# Shaping a nanobody against a PadR domain

The target is a bacterial PadR transcription regulator N-terminal domain-containing protein.

Target sequence: MPRKDSIDIGELTDSAFYILSSVIEEKHGYLIMKTIEKFTNNEVVIGPASLYTTLKKLLAAELVVLSSDTDESKKVYKITEKGTEMLKKAIERKKQMVKFAEKFLG

Starting nanobody: QVQLQESGGGLVQAGGSLRLSCAASGSTSSIAYMGWYRQAPGKEREFVAAISTDGKAFYADSVKGRFTISRDNAKNTVYLQMNSLKPEDTAVYYCAVFDEYRDGWSYWGQGTQVTVSS

Predicted starting complex, target first:
Amino acid sequence: MPRKDSIDIGELTDSAFYILSSVIEEKHGYLIMKTIEKFTNNEVVIGPASLYTTLKKLLAAELVVLSSDTDESKKVYKITEKGTEMLKKAIERKKQMVKFAEKFLG
Amino acid sequence: QVQLQESGGGLVQAGGSLRLSCAASGSTSSIAYMGWYRQAPGKEREFVAAISTDGKAFYADSVKGRFTISRDNAKNTVYLQMNSLKPEDTAVYYCAVFDEYRDGWSYWGQGTQVTVSS
Repeated sequence: MPRKDSIDIGELTDSAFYILSSVIEEKHGYLIMKTIEKFTNNEVVIGPASLYTTLKKLLAAELVVLSSDTDESKKVYKITEKGTEMLKKAIERKKQMVKFAEKFLG
Repeated sequence: QVQLQESGGGLVQAGGSLRLSCAASGSTSSIAYMGWYRQAPGKEREFVAAISTDGKAFYADSVKGRFTISRDNAKNTVYLQMNSLKPEDTAVYYCAVFDEYRDGWSYWGQGTQVTVSS
């Protein structure tokens, strides 16, 4: 069953959240995958098909851009201003979710 | 400069099995993943399965539990064991290589037809 496209409604999926965060400083796709694995202690693993699909959606939504200043054959991705604003909103939403749960856990 | 040679496609009845293989040759030192995509007539090419050089496997939801990907690193060969085949698995299956140097699915086979009859 296909997932609803959360980017169309202003919400990031977990994968999009991690990928978008990882390209605040520009990175090529393989490094995006390895960065996420490393800094989440392998709790989040994004496969090569999922990475490509997510980056395609982020590019189409103008949340990331390709770097145009390199001679290399690698595609390098960087977050846009629009992407940064959406990420900030996602961060705030997640903080409120945590505060909500912690209120009841004691 | 990677060349891919696929084999193992064919015609099979629903519920049956096929095993696809794909050998990579040429400049293979930067291969990070090998995998399979498929394309049915009139549809977009869709992901099936991929496996990393250290053996981590990824599957599309539609094939989990039925298909198994494996690889032989010494031969740079990937295998797709397809069990419990359904008519909707009918497609051309393409071997693909994700090259870390080129950072993407950079090399594709010519495809092998899999046809599942009811």

In the starting design, the binder's CDR1 rests on a target helix, Ala32 against Tyr30 and Tyr33 against Tyr30, Met33 and Pro48. From CDR2, Lys56 and Phe58 lie along the target's Val45 loop, while framework Phe47 meets target Ala49. From CDR3, Phe98 and Trp105 touch target Pro48, Glu100 touches Tyr30, and Asp103 hydrogen-bonds to the target backbone.

All structures and binding outcomes here are computed, not measured. Numbering runs sequentially along each chain rather than by an antibody scheme. Every swap is in the binder, and each design is built from and compared with the incumbent, the best so far.

## The aromatic contacts and Asp103

Might the Tyr33Leu + Phe58Leu variant be expected to bind the target more poorly?

Prediction: Yes, far more poorly. Both original rings touch target Pro48, and Phe58 also covers Val45 and Gly47. With leucines, no reliable bound arrangement emerges. Flat rings may suit this surface better than branched chains, though neither swap is tested alone.

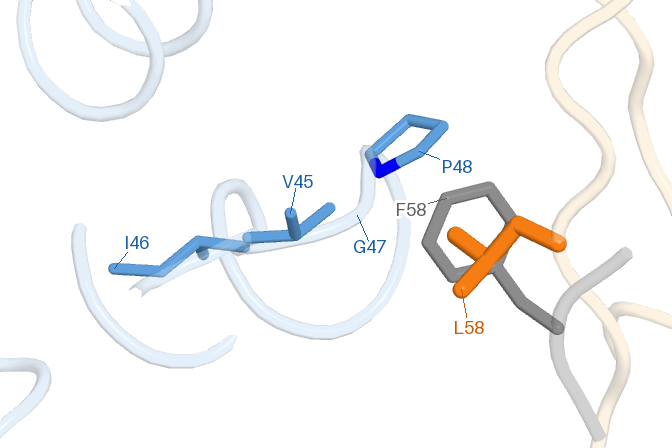
Phe58Leu near target Val45, Gly47 and Pro48, with the old side chain gray, the new one orange and target residues blue. Only one of the repeated predictions is pictured each time, with dashes for its possible hydrogen bonds; the text follows the consensus of the predictions, so the two can differ.

Suppose someone swaps in Tyr33Thr + Asp103Tyr. Would that be an upgrade for binding?

Prediction: No, a large downgrade. The model cannot place this binder with confidence. Threonine is probably too short to replace the CDR1 ring, and tyrosine puts bulk where Asp103 accepts hydrogen bonds from the backbone of target Gly29 and Tyr30. Either could be responsible.

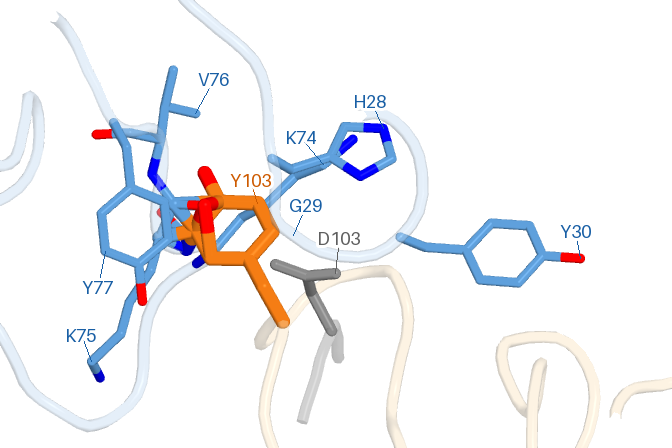
Asp103Tyr near target His28, Gly29, Tyr30 and Lys74.

Hypothetically, would Tyr101His + Asp103Glu make this binder worse at binding the target or better?

Prediction: Neither. Position 101 grazes target Lys74 before and after. The longer acid at 103 leaves target His28, Gly29 and Tyr30 to lie against Tyr52, Lys75 and Tyr77, hydrogen-bonding to the last. This looks like an even trade, and the starting design remains the incumbent.

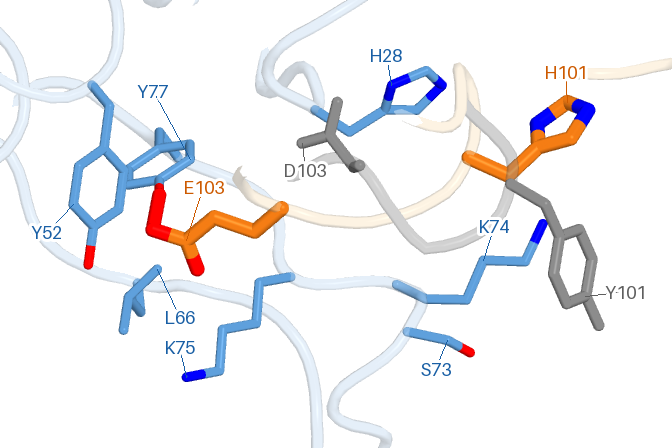
Tyr101His + Asp103Glu near target Tyr52, Lys74, Lys75 and Tyr77.

Might Ser30Gly be expected to weaken binding?

Prediction: No, binding should be similar. Neither serine nor glycine holds a steady target contact from this CDR1 position, so there seems little to lose. The swap is set aside.

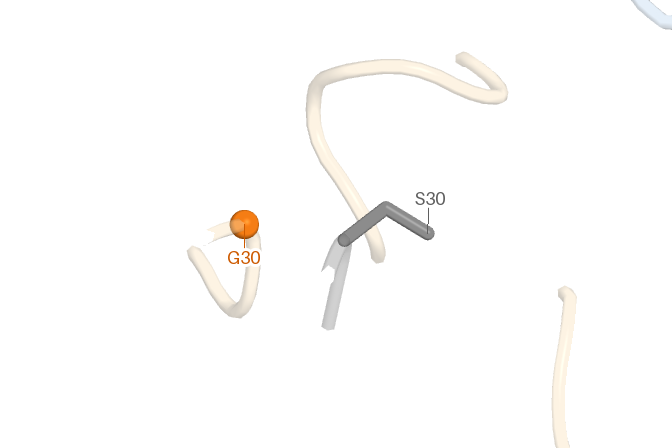
Ser30Gly, with no target residue near enough to draw.

Suppose the design carries Phe58Tyr + Asp103Glu. Is that an upgrade?

Prediction: No, it is far worse. No dependable binding position is found. Since Glu103 is tolerated alongside His101, suspicion falls on Tyr58, whose hydroxyl may fit badly where phenylalanine covers target Val45, Gly47 and Pro48. The pairing leaves that unproven.

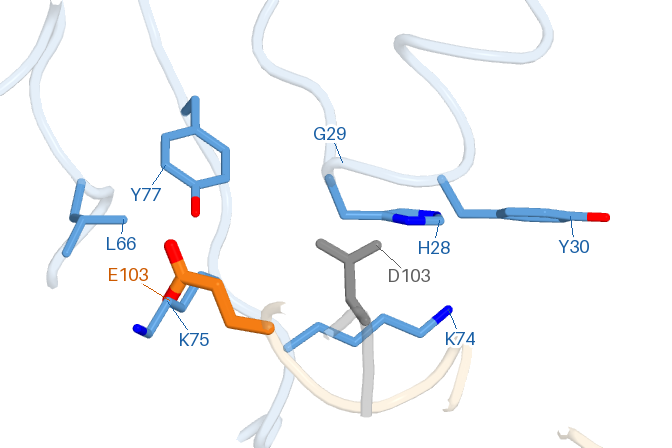
Asp103Glu, laid onto the earlier design's pose, near target His28, Gly29, Tyr30 and Lys74.

## The edges of CDR2 and CDR3

Would Tyr101Glu + Arg102Lys make binding worse or better?

Prediction: Better, and this design becomes the incumbent. Glu101 only brushes target Lys74, as tyrosine does, while Lys102 gives up arginine's faint contact with Ser73 and Lys74. Elsewhere, binder Lys56 gains a hydrogen bond to target Asn42. Less positive charge beside the target's lysines may help, but the direct contacts explain little.

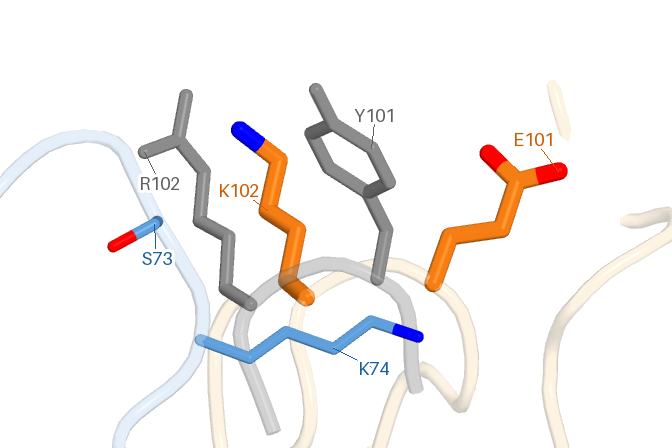
Tyr101Glu + Arg102Lys near target Ser73 and Lys74.

Might the Asp54Glu variant bind more poorly?

Prediction: No, about as well, so the incumbent stays. Neither acid keeps in touch with the target from this CDR2 position. Binder Lys56 loses its hydrogen bond to target Asn42, suggesting that this bond matters little.

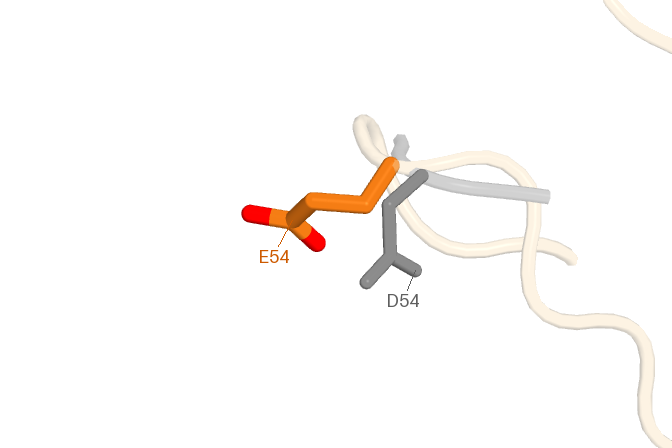
Asp54Glu, with no target residue within drawing range.

Suppose Ala32Met + Gly104Met goes in. Would binding get an upgrade?

Prediction: No, a steep downgrade. Binder Ala32 sits against target Tyr30, and Gly104 just reaches Tyr52. With methionines there, the complex cannot be modelled confidently. Crowding at either site is plausible, as is losing glycine's flexibility in CDR3.

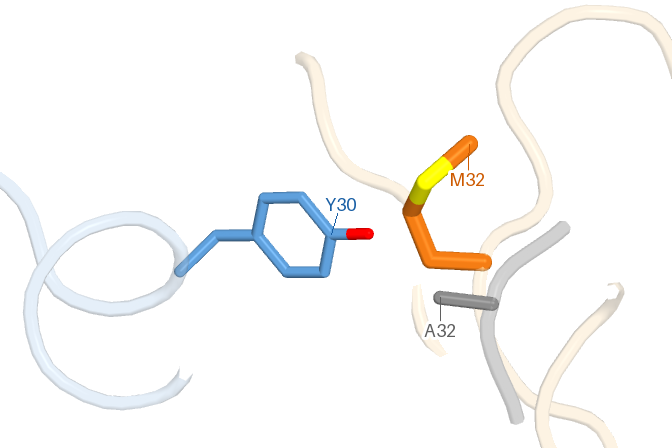
Ala32Met beside target Tyr30.

Hypothetically, does Asp54Glu + Glu101Ser leave binding worse or better?

Prediction: Neither, and the swaps are dropped. Position 54 stays clear of the target, Ser101 skims target Lys74 as glutamate does, and the bond from binder Lys56 to target Asn42 again disappears. A negative charge at 101 therefore seems dispensable.

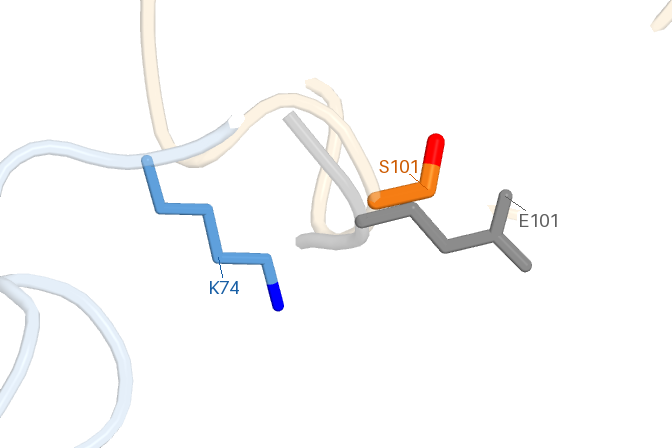
Glu101Ser beside target Lys74.

Might Thr53Asp + Asp54Glu be expected to bind less well?

Prediction: No, it should roughly match the incumbent, which stays. Position 53 has no lasting contact either way. Glu54 now forms a salt bridge with target Lys34, but also approaches the like-charged Glu37, and binder Glu100 loses a hydrogen bond to target Tyr30. Gains and costs may cancel.

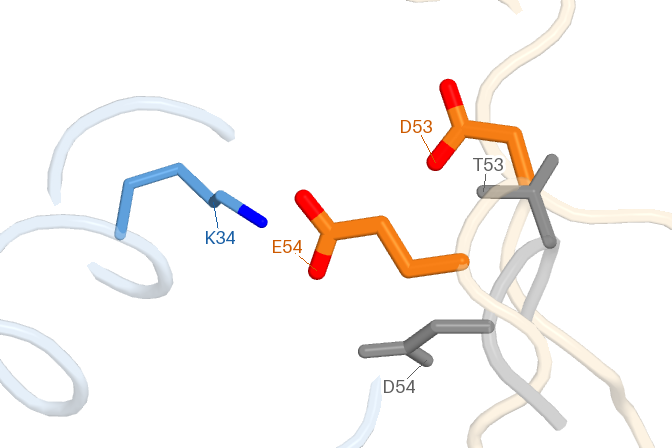
Thr53Asp + Asp54Glu near target Lys34.

## Around the target's Pro48 and Tyr30

Suppose someone makes the single swap Trp105Phe. Is it an upgrade?

Prediction: Yes, an upgrade, and it is carried forward. Both CDR3 rings press on target Pro48, and the gain comes despite binder Glu100 losing its hydrogen bond to target Tyr30. The smaller ring may settle more easily here, although the contacts do not show why.

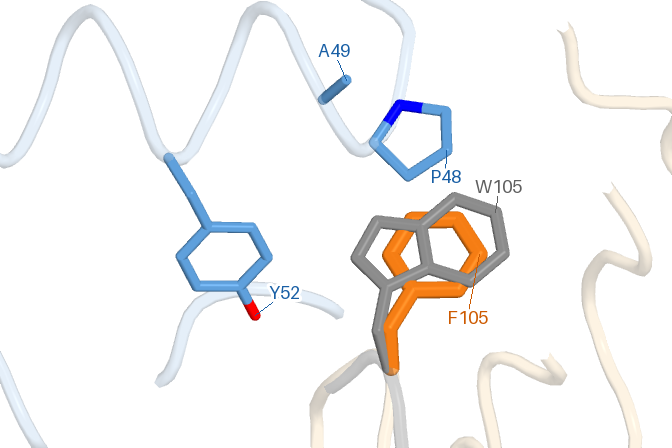
Trp105Phe near target Pro48, Ala49 and Tyr52.

Would Lys56Arg + Phe105Trp make this binder worse or better?

Prediction: Worse. Arg56 lies against target Val45, whereas the incumbent's lysine only grazes Glu37, Asn42 and Val45. Tryptophan still meets target Pro48, but restoring it undoes the previous gain. That could explain the decline, leaving arginine's own effect uncertain.

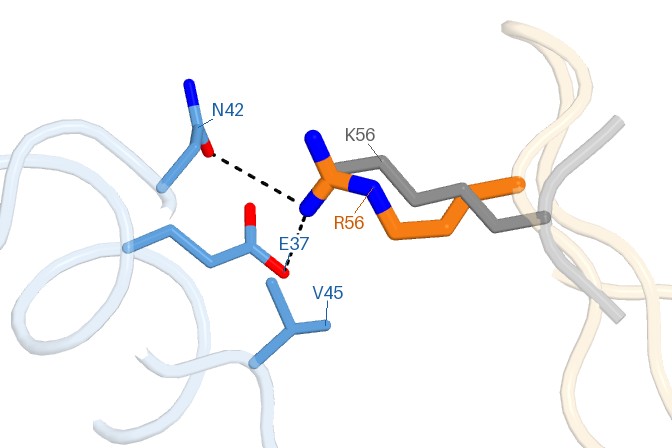
Lys56Arg near target Glu37, Asn42 and Val45.

Might the Thr53Asp + Glu100Arg variant be a poorer binder?

Prediction: No, it should bind better, and it takes over as incumbent. Asp53, like threonine, makes no steady contact, while Arg100 replaces glutamate against target Tyr30. Arginine's flat, positive tip often suits aromatic rings, making it a plausible contributor, though it is not isolated. The gain survives binder Lys56 moving near the like-charged target Lys34.

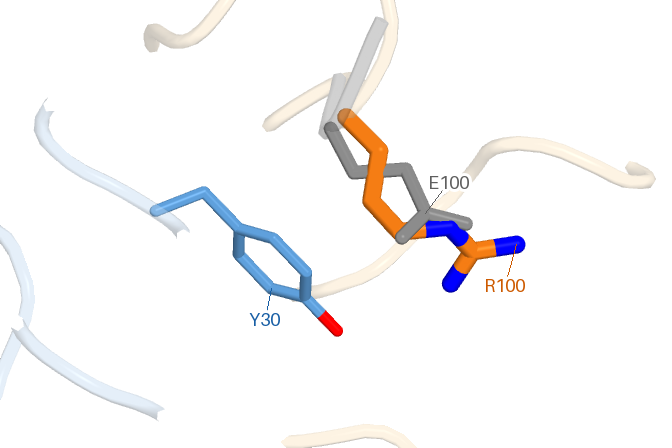
Glu100Arg beside target Tyr30.

## The CDR1 and CDR3 loops

Suppose Ser30Gly + Glu101Ser is swapped in. Would that upgrade binding?

Prediction: Yes, and both swaps join the incumbent. Binder position 30 remains out of contact, and Ser101 lightly touches target Ser73 as well as Lys74. Binder Asp103 leaves target His28 for Tyr52 and Lys75, and makes a backbone-to-backbone hydrogen bond with Ser73. Binder Lys56 also escapes target Lys34.

Each swap appears earlier in a design with no predicted gain, so the benefit may depend on their pairing or on the intervening changes, perhaps by letting CDR3 reseat.

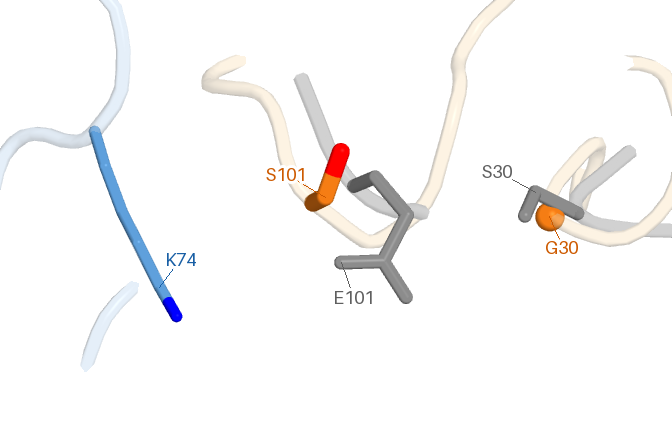
Ser30Gly + Glu101Ser, with target Lys74 drawn.

Hypothetically, would Tyr33Thr alone make binding worse or better?

Prediction: Far worse. Without the ring that spans target Tyr30, Met33 and Pro48, no convincing complex forms. This isolates position 33, and the likely need for a broad ring fits the earlier results with both leucine and threonine.

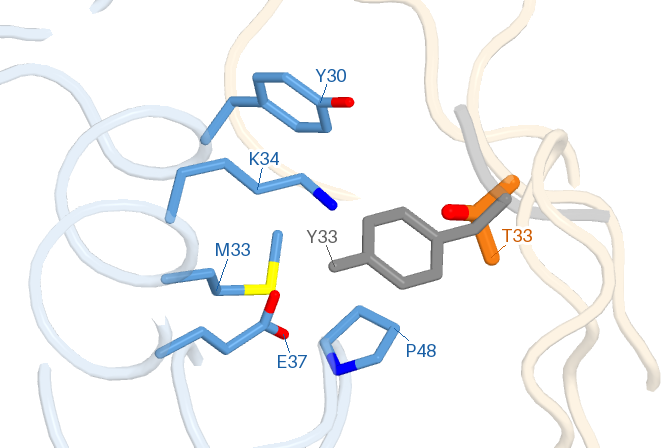
Tyr33Thr near target Tyr30, Met33 and Pro48.

Might Gly104Phe be expected to bind the target more poorly?

Prediction: Yes, poorer binding is expected. In the incumbent, the Gly104 backbone hydrogen-bonds to target Tyr52. Phenylalanine packs against that tyrosine instead, while neighboring Asp103 loses its hydrogen bonds to target Tyr52 and Tyr77, along with its packing on Tyr77. Bulk seems to disturb the loop's fit, consistent with the Met104 design.

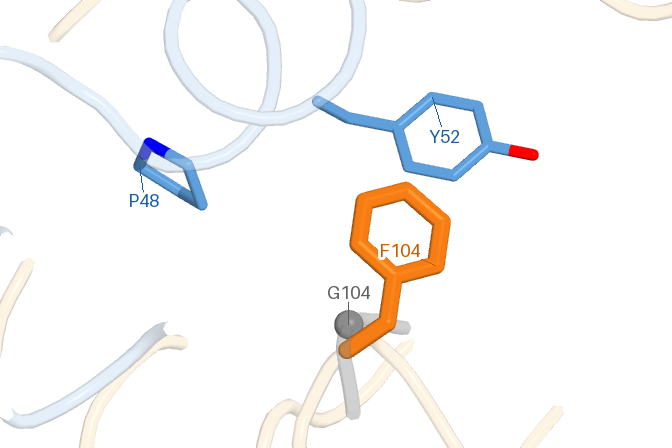
Gly104Phe near target Pro48 and Tyr52.

## The whole interface

The best design overall carries Ser30Gly + Thr53Asp + Glu100Arg + Tyr101Ser + Arg102Lys + Trp105Phe. It is predicted to bind far better than the start, with moderate confidence in the modelled interface.

Final nanobody: QVQLQESGGGLVQAGGSLRLSCAASGSTSGIAYMGWYRQAPGKEREFVAAISDDGKAFYADSVKGRFTISRDNAKNTVYLQMNSLKPEDTAVYYCAVFDRSKDGFSYWGQGTQVTVSS

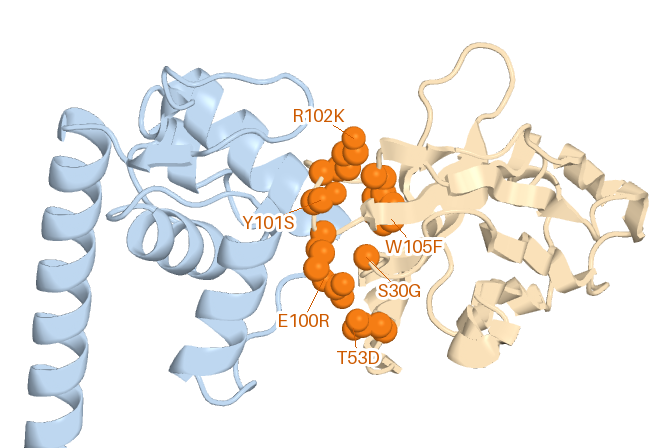
The final complex, with the target pale blue, the binder pale orange and side chains that differ from the start as orange spheres.

The predictions favor a cluster of aromatic rings around the target's Pro48: binder Tyr33, Phe58, Phe98 and Phe105. Single swaps support tyrosine over threonine at 33 and phenylalanine over tryptophan at 105. The case for Phe58 rests on paired swaps, and Phe98 is never varied.

Around that cluster, they favor a small Ala32 and, tentatively, Arg100 against target Tyr30, with Lys56 ending in a salt bridge to target Glu37. The target's Tyr52 and Tyr77 appear to want hydrogen-bond partners, supplied by an acid at binder position 103 and, for Tyr52, the backbone of Gly104. Binder positions 30, 53, 54 and 101 are more permissive, with effects that seem to depend on context.

The models argue against shrinking Tyr33 or enlarging Gly104 and, less firmly, against replacing Phe58 or adding bulk at 32 or 103. They also suggest that a new salt bridge may bring no net gain where the target holds opposite charges side by side, as at Lys34 and Glu37.